The target is an acyl carrier protein from Mycoplasmatota, a small helical protein of the family that carries acyl chains during lipid synthesis. The binder is a 121-residue nanobody.

Target sequence: MEILSVINNIAKKKKMAVTINDSNINKSYKELGIDSLDLFDIIVELESEFNIEFSDEKLMKIKTINDLILYIKELKK

Starting binder sequence: QVQLVESGGGLVQPGGSLRLSCAASGIEGTTPLNGWYRQAPGKQRELVARSLNRVLIEYADSVKGRFTISRDNDKSTVYLQMNSLKPEDTAVYYCNIRFRYRKSRRVYESWGQGTQVTVSS

Predicted structure:
Amino acid sequence: MEILSVINNIAKKKKMAVTINDSNINKSYKELGIDSLDLFDIIVELESEFNIEFSDEKLMKIKTINDLILYIKELKK
Amino acid sequence: QVQLVESGGGLVQPGGSLRLSCAASGIEGTTPLNGWYRQAPGKQRELVARSLNRVLIEYADSVKGRFTISRDNDKSTVYLQMNSLKPEDTAVYYCNIRFRYRKSRRVYESWGQGTQVTVSS
Repeated sequence: MEILSVINNIAKKKKMAVTINDSNINKSYKELGIDSLDLFDIIVELESEFNIEFSDEKLMKIKTINDLILYIKELKK
Repeated sequence: QVQLVESGGGLVQPGGSLRLSCAASGIEGTTPLNGWYRQAPGKQRELVARSLNRVLIEYADSVKGRFTISRDNDKSTVYLQMNSLKPEDTAVYYCNIRFRYRKSRRVYESWGQGTQVTVSS
């Protein structure tokens, strides 16, 4: 399953007012209207879906959904 | 078990400052969502500040520029620095944490007992 598709399904399930696509994938969370509760929910669901644990240190460096996707790909090897 | 221990409340004059602390124990292997909420008499509890490990930080409009949420590098204590305090900031302040135990699929939420902040002449 494509990582972006999973993120958009999570956003839809949580009734977030955002859909991520090529035009906004590199926008900041604030520009996307993703608040801290939304991002927390996305992170928790992604950890469960991909059976991974995000490092707090690396999460602090991730500023966009694209950065998040790249980090997931790195953790999955 | 997660325990939240709040401190730092009290009585202060308008324009004064207070620093609230929330010490968390029993959390490991997660990226918690830390928050400060407040409840004034006769009102609903409202969000004051919320932080996801410095990735994304949010403030209520009424406190922007005056309050700052922060956390120790070891992640054990969350602070709320309150400057330029006003009588309308008078409330019981609660710290809140949402978290997931390592390897659990379930999200848990925990609240502190609350600490009174009173801003009065």

The site is mostly helical. Target Leu37, Leu39, Phe40, Val44 and Leu59 offer a hydrophobic surface, accompanied by Ser36 and the acidic Asp35, Glu47, Glu53 and Asp56. Numbering is sequential along each chain and follows no antibody scheme. Every substitution is in the binder and is made on the parent, the best design so far. All structures and binding effects here are computed predictions, not experimental findings.

## Design 1: position 102

Arg102 to Tyr replaces a CDR3 residue that rests against target Glu53. Carrying it, the binder is predicted to attach less firmly. No reliable pose emerges, but a positive charge may suit this acidic neighbor better than an aromatic ring does.

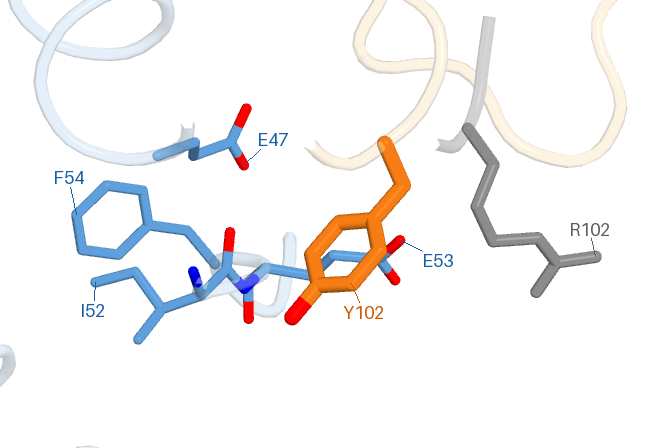
Arg102 to Tyr, overlaid on the parent's pose, with the old side chain gray, the new one orange, and target Glu47, Ile52, Glu53 and Phe54 blue. These views use one predicted model apiece and draw its polar contacts as dashes; the description keeps to bonds found in a majority of the models.

## Design 2: positions 31, 33, 99 and 105

The substitutions are Thr31 to Ile and Leu33 to Gly in CDR1, with Phe99 to Leu and Arg105 to Gln in CDR3. Thr31 hydrogen-bonds to target Asp56, and Arg105 to target Ser48. Leu33 covers target Ser36, Leu37 and Phe40, the last of which Phe99 grazes. There is reason to expect much weaker binding. The new contacts are uncertain; losing the leucine's hydrophobic cover is one possible cause.

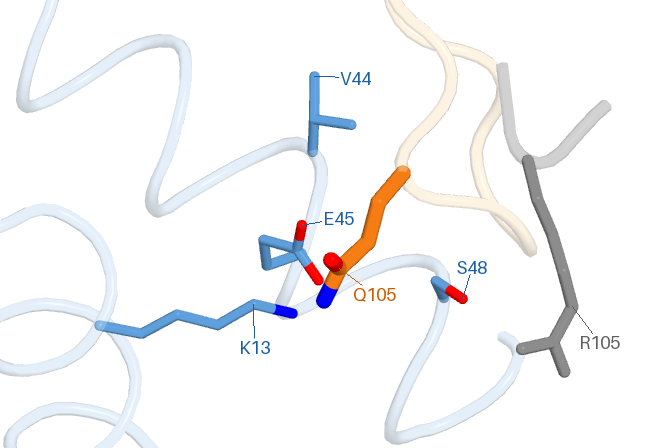
Arg105 to Gln, overlaid on the parent's pose, near target Val44, Glu45 and Ser48.

## Design 3: position 100

Arg100 to Gly removes a CDR3 side chain that forms a salt bridge with target Glu47. The modelled complex is likely far looser than the parent's. The binder cannot be placed reliably. Glycine may leave a gap or make the loop too flexible, so the lost charge need not be the cause.

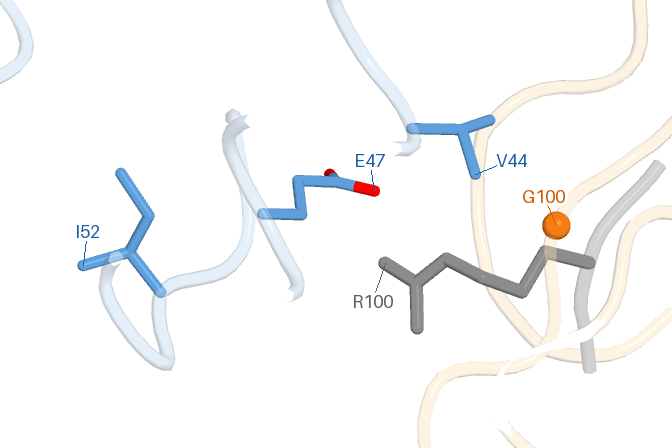
Arg100 to Gly, overlaid on the parent's pose, near target Val44, Glu47 and Ile52.

## Design 4: position 58

Glu58 to Asp shortens a CDR2 residue that hydrogen-bonds to the side chain and backbone of target Ser36, close to the like charge of target Asp35. Predicted target engagement improves, and this design becomes the parent. Aspartate makes the same contacts, so they do not explain the gain. A shorter side chain may hold those bonds with less loss of freedom.

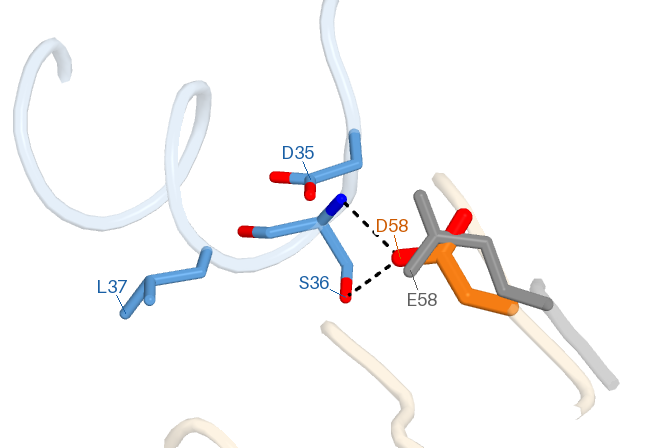
Glu58 to Asp beside target Asp35, Ser36 and Leu37.

## Design 5: positions 30, 33, 50 and 98

This design combines Thr30 to Asn, Leu33 to Val, Arg50 to Tyr and Arg98 to Val. Thr30 touches target Glu47, while Leu33 and Arg98 lie against target Leu37 and Phe40. Arg50, in CDR2, pairs with target Asp35 and hydrogen-bonds to Ser36. Against the parent, the variant loses heavily on predicted affinity. Its pose is unresolved, though lost charge pairing and thinner packing could both contribute.

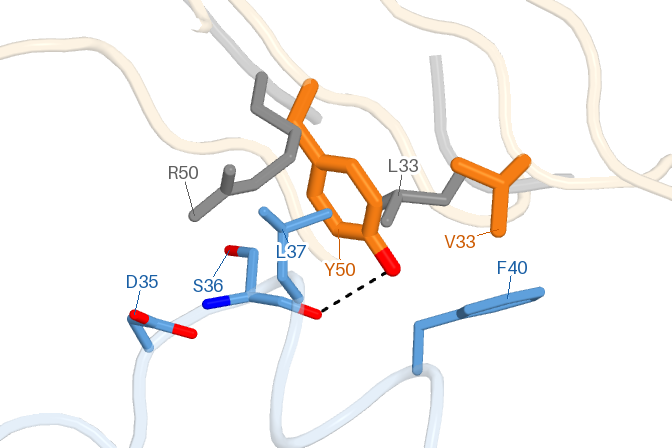
Arg50 to Tyr and Leu33 to Val, with target Asp35, Ser36, Leu37 and Phe40.

## Design 6: positions 50, 56 and 100

Arg50 to Thr, Leu56 to Ile and Arg100 to Lys come together. The arginines pair with target Asp35 and Glu47 respectively, and Leu56 in CDR2 touches target Tyr29, Lys30, Asp35, Ser36 and Leu39. Computed binding is far worse than the parent's. Lys100 keeps its salt bridge and Thr50 still bonds to target Ser36, but neither Thr50 nor Ile56 reaches target Asp35. Leaving that acid unpaired near binder Asp58 may be costly.

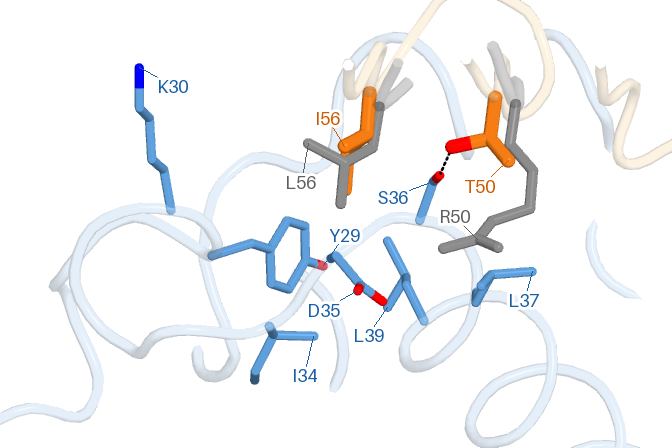
Leu56 to Ile and Arg50 to Thr, with target Tyr29, Asp35, Ser36 and Leu37.

## Design 7: position 55

Val55 to Ile enlarges a CDR2 residue that sits against target Leu59 and Met60. The binder is expected to attach about as firmly as before, and the parent stays. Isoleucine keeps the same partners, so its extra carbon seems to add little. Some contacts elsewhere drop away, including a salt bridge from binder Arg71 to target Asp56.

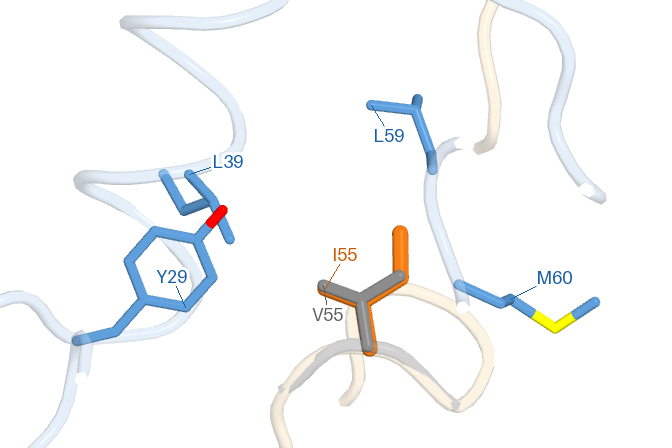
Val55 to Ile among target Tyr29, Leu39, Leu59 and Met60.

## Design 8: positions 54, 56 and 105

The substitutions are Arg54 to Gly, Leu56 to Ala and Arg105 to Met. Arg54 leans on target Met60, Leu56 covers the patch around target Tyr29, and Arg105 bonds to target Ser48. There is reason to expect much weaker binding. With no dependable pose, reduced CDR2 packing and a missing hydrogen bond are only candidate causes.

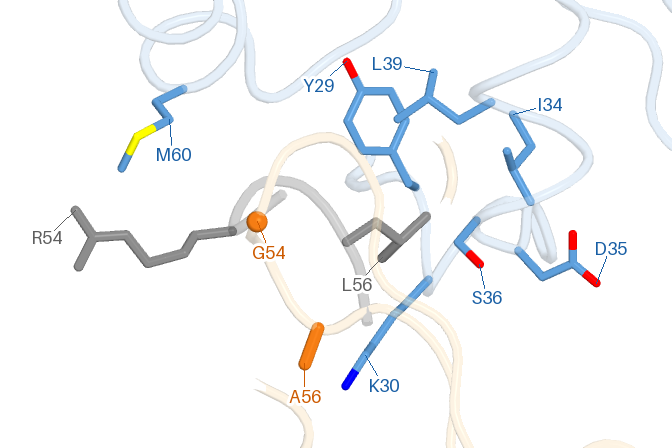
Leu56 to Ala and Arg54 to Gly, overlaid on the parent's pose, near target Tyr29, Asp35 and Met60.

## Design 9: positions 33, 51, 55 and 56

Leu33 to Tyr, Ser51 to Tyr and Val55 to Tyr accompany Leu56 to Asp. Leu33 meets target Leu37 and Phe40, Ser51 skims target Ser36, Val55 meets target Leu59 and Met60, and Leu56 lies against target Asp35 and its neighbors. The complex is predicted to be far looser, and its geometry is uncertain. The rings may crowd the interface, and the new acid may repel target Asp35.

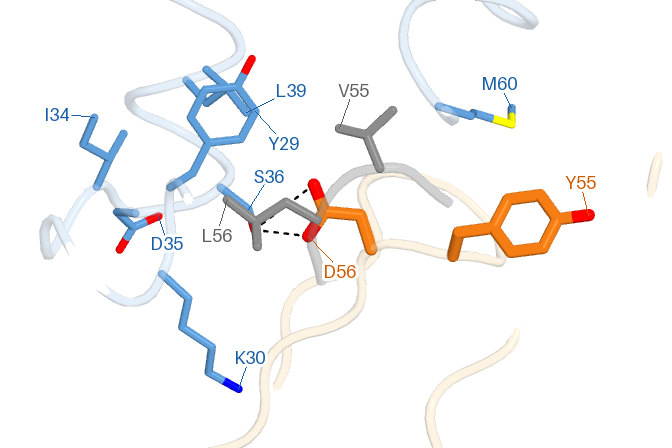
Leu56 to Asp and Val55 to Tyr, with target Tyr29, Asp35, Leu39 and Met60.

## Design 10: positions 30, 31, 52 and 53

CDR1 takes Thr30 to Ser and Thr31 to Lys, while CDR2 takes Leu52 to Phe and Asn53 to Leu. Thr30 touches target Glu47, Thr31 target Asp56 and Leu59, and Leu52 target Leu39 and Phe40. Asn53 only brushes target Asp56. Modelled target engagement improves, and all four substitutions pass into the new parent.

Lys31 forms salt bridges with target Glu47 and Asp56, bonds to the backbone of target Phe54, and lies along Ile43 and Leu59. Phe52 extends its predecessor's packing to target Ile43, and Leu53 settles against target Asp56, Leu59 and Met60. Ser30 makes little contact. Better charge pairing and fuller hydrophobic cover plausibly both help, though no substitution can be credited alone.

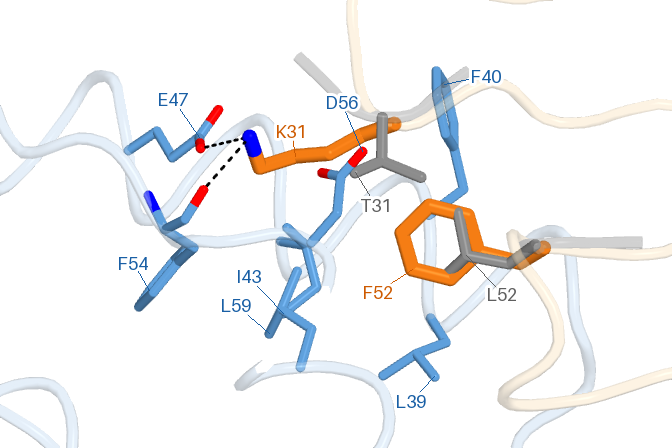
Thr31 to Lys and Leu52 to Phe, with target Phe40, Ile43, Glu47, Phe54 and Asp56.

## Design 11: positions 32, 55 and 109

Pro32 to Thr, Val55 to Ile and Glu109 to Asp are combined. Of the old residues, only Val55 has steady contacts, with target Tyr29, Leu39 and Met60. The variant roughly ties on predicted affinity and is not kept. Ile55 adds target Leu59, Thr32 grazes target Phe40, and Asp109 makes no lasting contact, apparently too little change to matter.

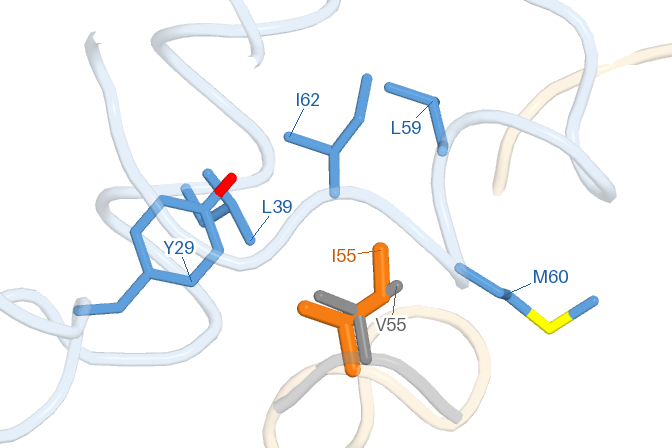
Val55 to Ile beside target Tyr29, Leu39, Leu59 and Met60.

## Design 12: positions 50, 56 and 107

The substitutions are Arg50 to Phe, Leu56 to Tyr and Val107 to Met. Arg50 and Leu56 both contact target Asp35 and Ser36, and Val107 in CDR3 touches target Phe40. Predicted binding is far worse than the parent's. Tyr56 gains hydrogen bonds to the backbone of target Leu59 and Ile62, and Met107 adds target Val44, but Phe50 retains only target Leu37. Losing the salt bridge to target Asp35 may outweigh the additions.

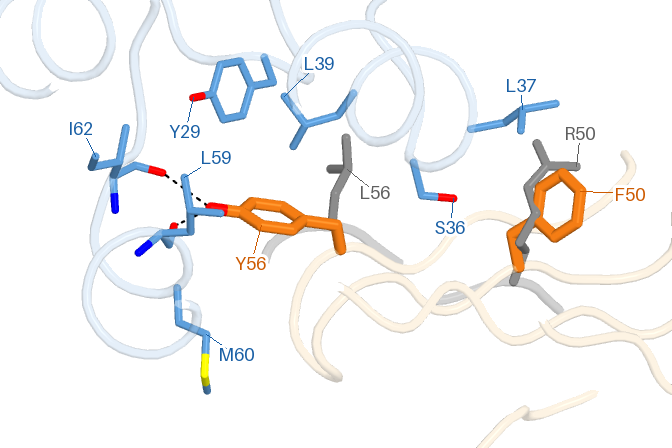
Leu56 to Tyr and Arg50 to Phe, with target Tyr29, Leu37, Leu59 and Ile62.

## Design 13: positions 33, 55 and 98

Leu33 to Ala joins Val55 to Leu and Arg98 to Trp. Leu33 and Arg98 share target Leu37 and Phe40, while Val55 touches target Tyr29, Leu39 and Met60. The binder is expected to attach much less firmly. Trp98 keeps the same partners, but Ala33 loses target Ser36 and Leu37, and Leu55 loses target Tyr29. Poorer packing is a plausible cause.

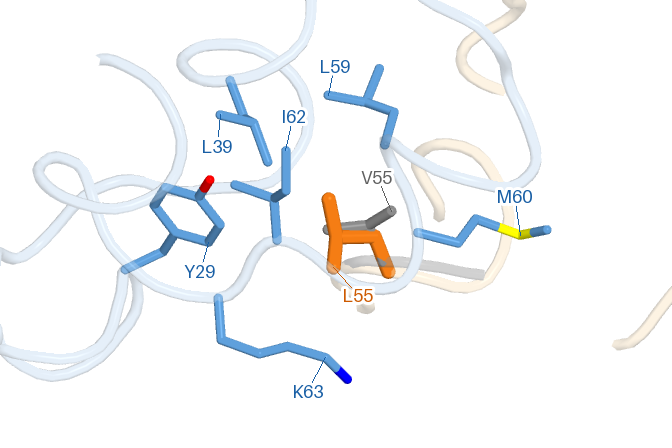
Val55 to Leu among target Tyr29, Leu39, Leu59 and Met60.

## Design 14: position 102

Arg102 to Lys alters a residue that, in this parent, just reaches target Glu53. There is reason to expect binding that is neither stronger nor weaker, so the parent stays. Lysine forms a salt bridge with that glutamate, and the tie suggests that either positive side chain serves.

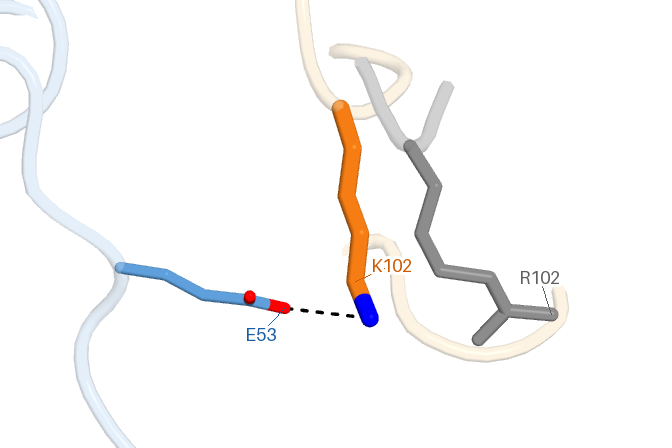
Arg102 to Lys beside target Glu53.

## Design 15: positions 31, 50, 53 and 56

This design carries Lys31 to Phe, Arg50 to Ile, Leu53 to Asp and Leu56 to Trp. Lys31 pairs with target Glu47 and Asp56, and Arg50 with target Asp35. Leu53 covers target Asp56, Leu59 and Met60, and Leu56 the patch around target Tyr29. The modelled complex is likely far looser. No trustworthy pose is available, but removing positive charges and adding an acid probably suits this acidic site poorly.

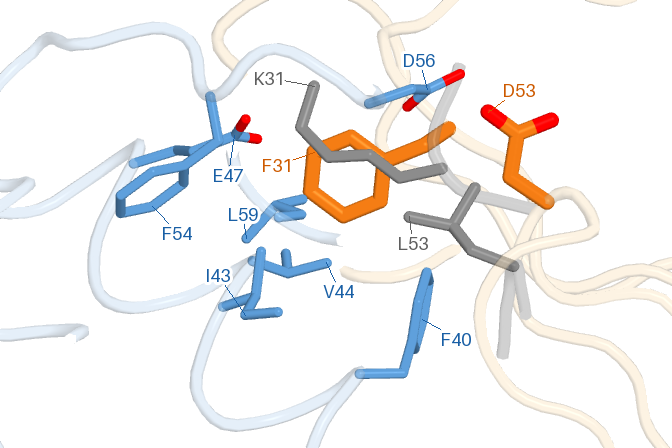
Lys31 to Phe and Leu53 to Asp, with target Ile43, Glu47, Asp56 and Leu59.

## Design 16: position 107

Val107 to Ala trims a side chain resting on target Phe40. Predicted target engagement is comparable to that of the parent, which is retained. Alanine still reaches the ring, so the extra bulk of valine appears dispensable.

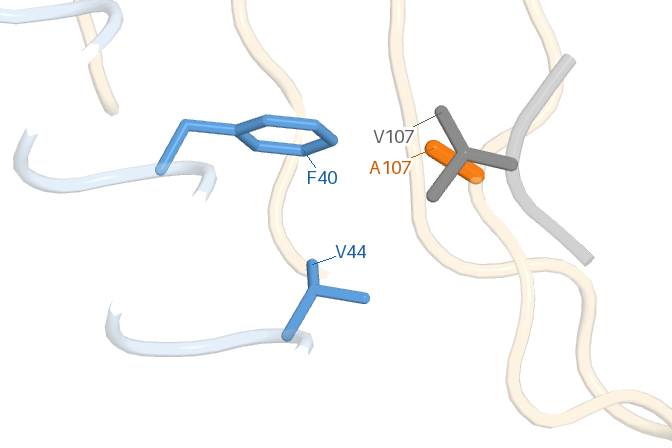
Val107 to Ala beside target Phe40 and Val44.

## Design 17: position 58

Asp58 to Gln neutralizes and lengthens a residue that bonds to target Ser36 beside target Asp35. Against the parent, the variant loses on predicted affinity. Glutamine keeps the hydrogen bonds and removes the like-charge pairing, but no longer packs closely against the serine. As with glutamate, the longer side chain may fit less well.

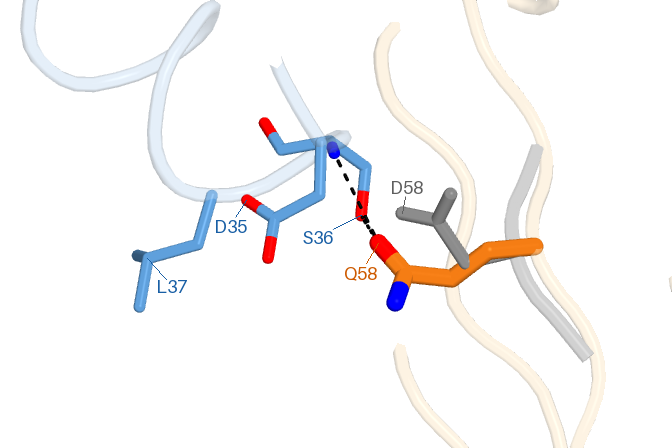
Asp58 to Gln beside target Asp35, Ser36 and Leu37.

## Design 18: position 33

Leu33 to Met changes the residue covering target Ser36, Leu37 and Phe40. Computed binding is worse than the parent's. Methionine touches the same residues, so contacts leave the loss unexplained. The branched, less flexible leucine may fit more snugly.

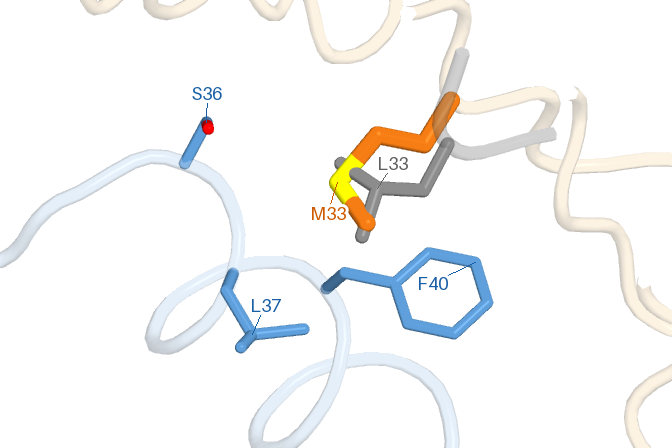
Leu33 to Met against target Ser36, Leu37 and Phe40.

## Design 19: positions 56, 99 and 100

The substitutions are Leu56 to Val, Phe99 to Tyr and Arg100 to Leu. Leu56 touches target Tyr29, Lys30, Asp35, Ser36 and Leu39, and Phe99 skims target Phe40. Arg100 lies on target Val44 and pairs with Glu47. Carrying these changes, the binder is predicted to attach more firmly, and all three are kept.

Val56 retains target Tyr29, Asp35 and Ser36, Tyr99 remains peripheral, and Leu100 keeps target Val44 without the salt bridge. Binder Arg105 gains hydrogen bonds to target Asn51 and the Glu47 backbone, and the backbone of binder Lys31 bonds to target Asp56. The loops may settle more favorably, though the responsible substitution is unknown.

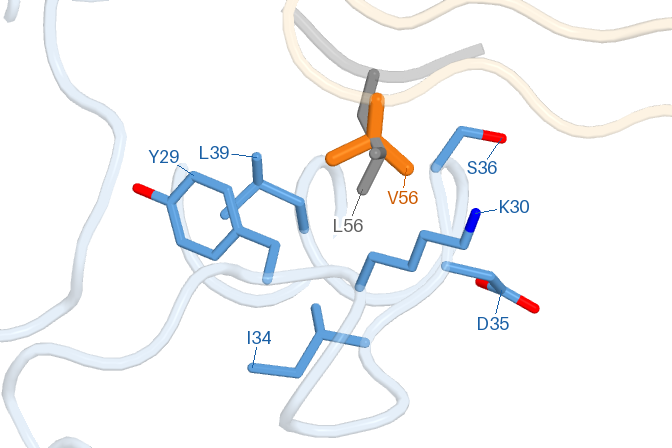
Leu56 to Val, with target Tyr29, Lys30, Asp35, Ser36 and Leu39.

## The resulting binder

Design 19 is the best overall, with a confidently modelled interface and far better predicted binding than the start. It carries Thr30 to Ser, Thr31 to Lys, Leu52 to Phe, Asn53 to Leu, Leu56 to Val, Glu58 to Asp, Phe99 to Tyr and Arg100 to Leu.

Final binder sequence: QVQLVESGGGLVQPGGSLRLSCAASGIEGSKPLNGWYRQAPGKQRELVARSFLRVVIDYADSVKGRFTISRDNDKSTVYLQMNSLKPEDTAVYYCNIRYLYRKSRRVYESWGQGTQVTVSS

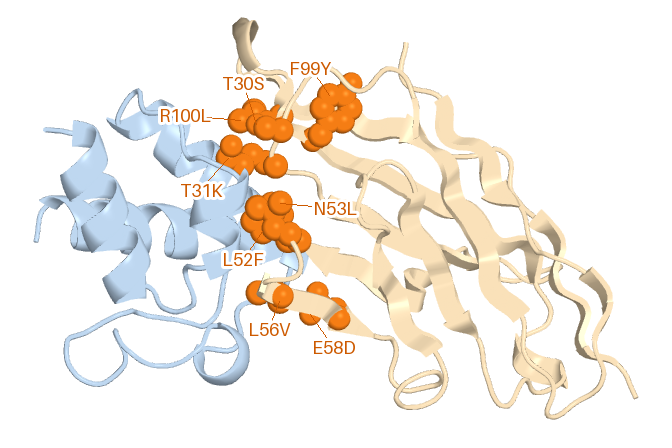
The whole final complex, with the target pale blue, the binder pale orange, and side chains that differ from the start as orange spheres.

## What this target wants

The predictions favor hydrophobic cover of the target's helices, with positive side chains meeting its acids. Binder Leu33 and Phe52 cover the surface around target Phe40, Leu53 and Val55 meet target Met60, and Val56 rests on target Tyr29. Binder Lys31 pairs with target Glu47 and Asp56, Arg50 with target Asp35, and Arg102 and Arg105 with the acidic edge at target Glu47 and Glu53.

Single substitutions support a short aspartate at binder position 58 for bonding to target Ser36, leucine over methionine at 33, and arginine or lysine at 102. Position 100 seems to need a substantial side chain but not necessarily a charge, while 55 tolerates isoleucine and 107 alanine. The preferences at 31, 50, 52, 53 and 56 rest on combined substitutions and are less certain.

The predictions disfavor glycine at 100, tyrosine at 102 and longer side chains at 58. Every design that replaces Arg50, shrinks Leu33 or introduces an acid at 53 or 56 also has much weaker predicted binding, always alongside other changes, so these too are best avoided.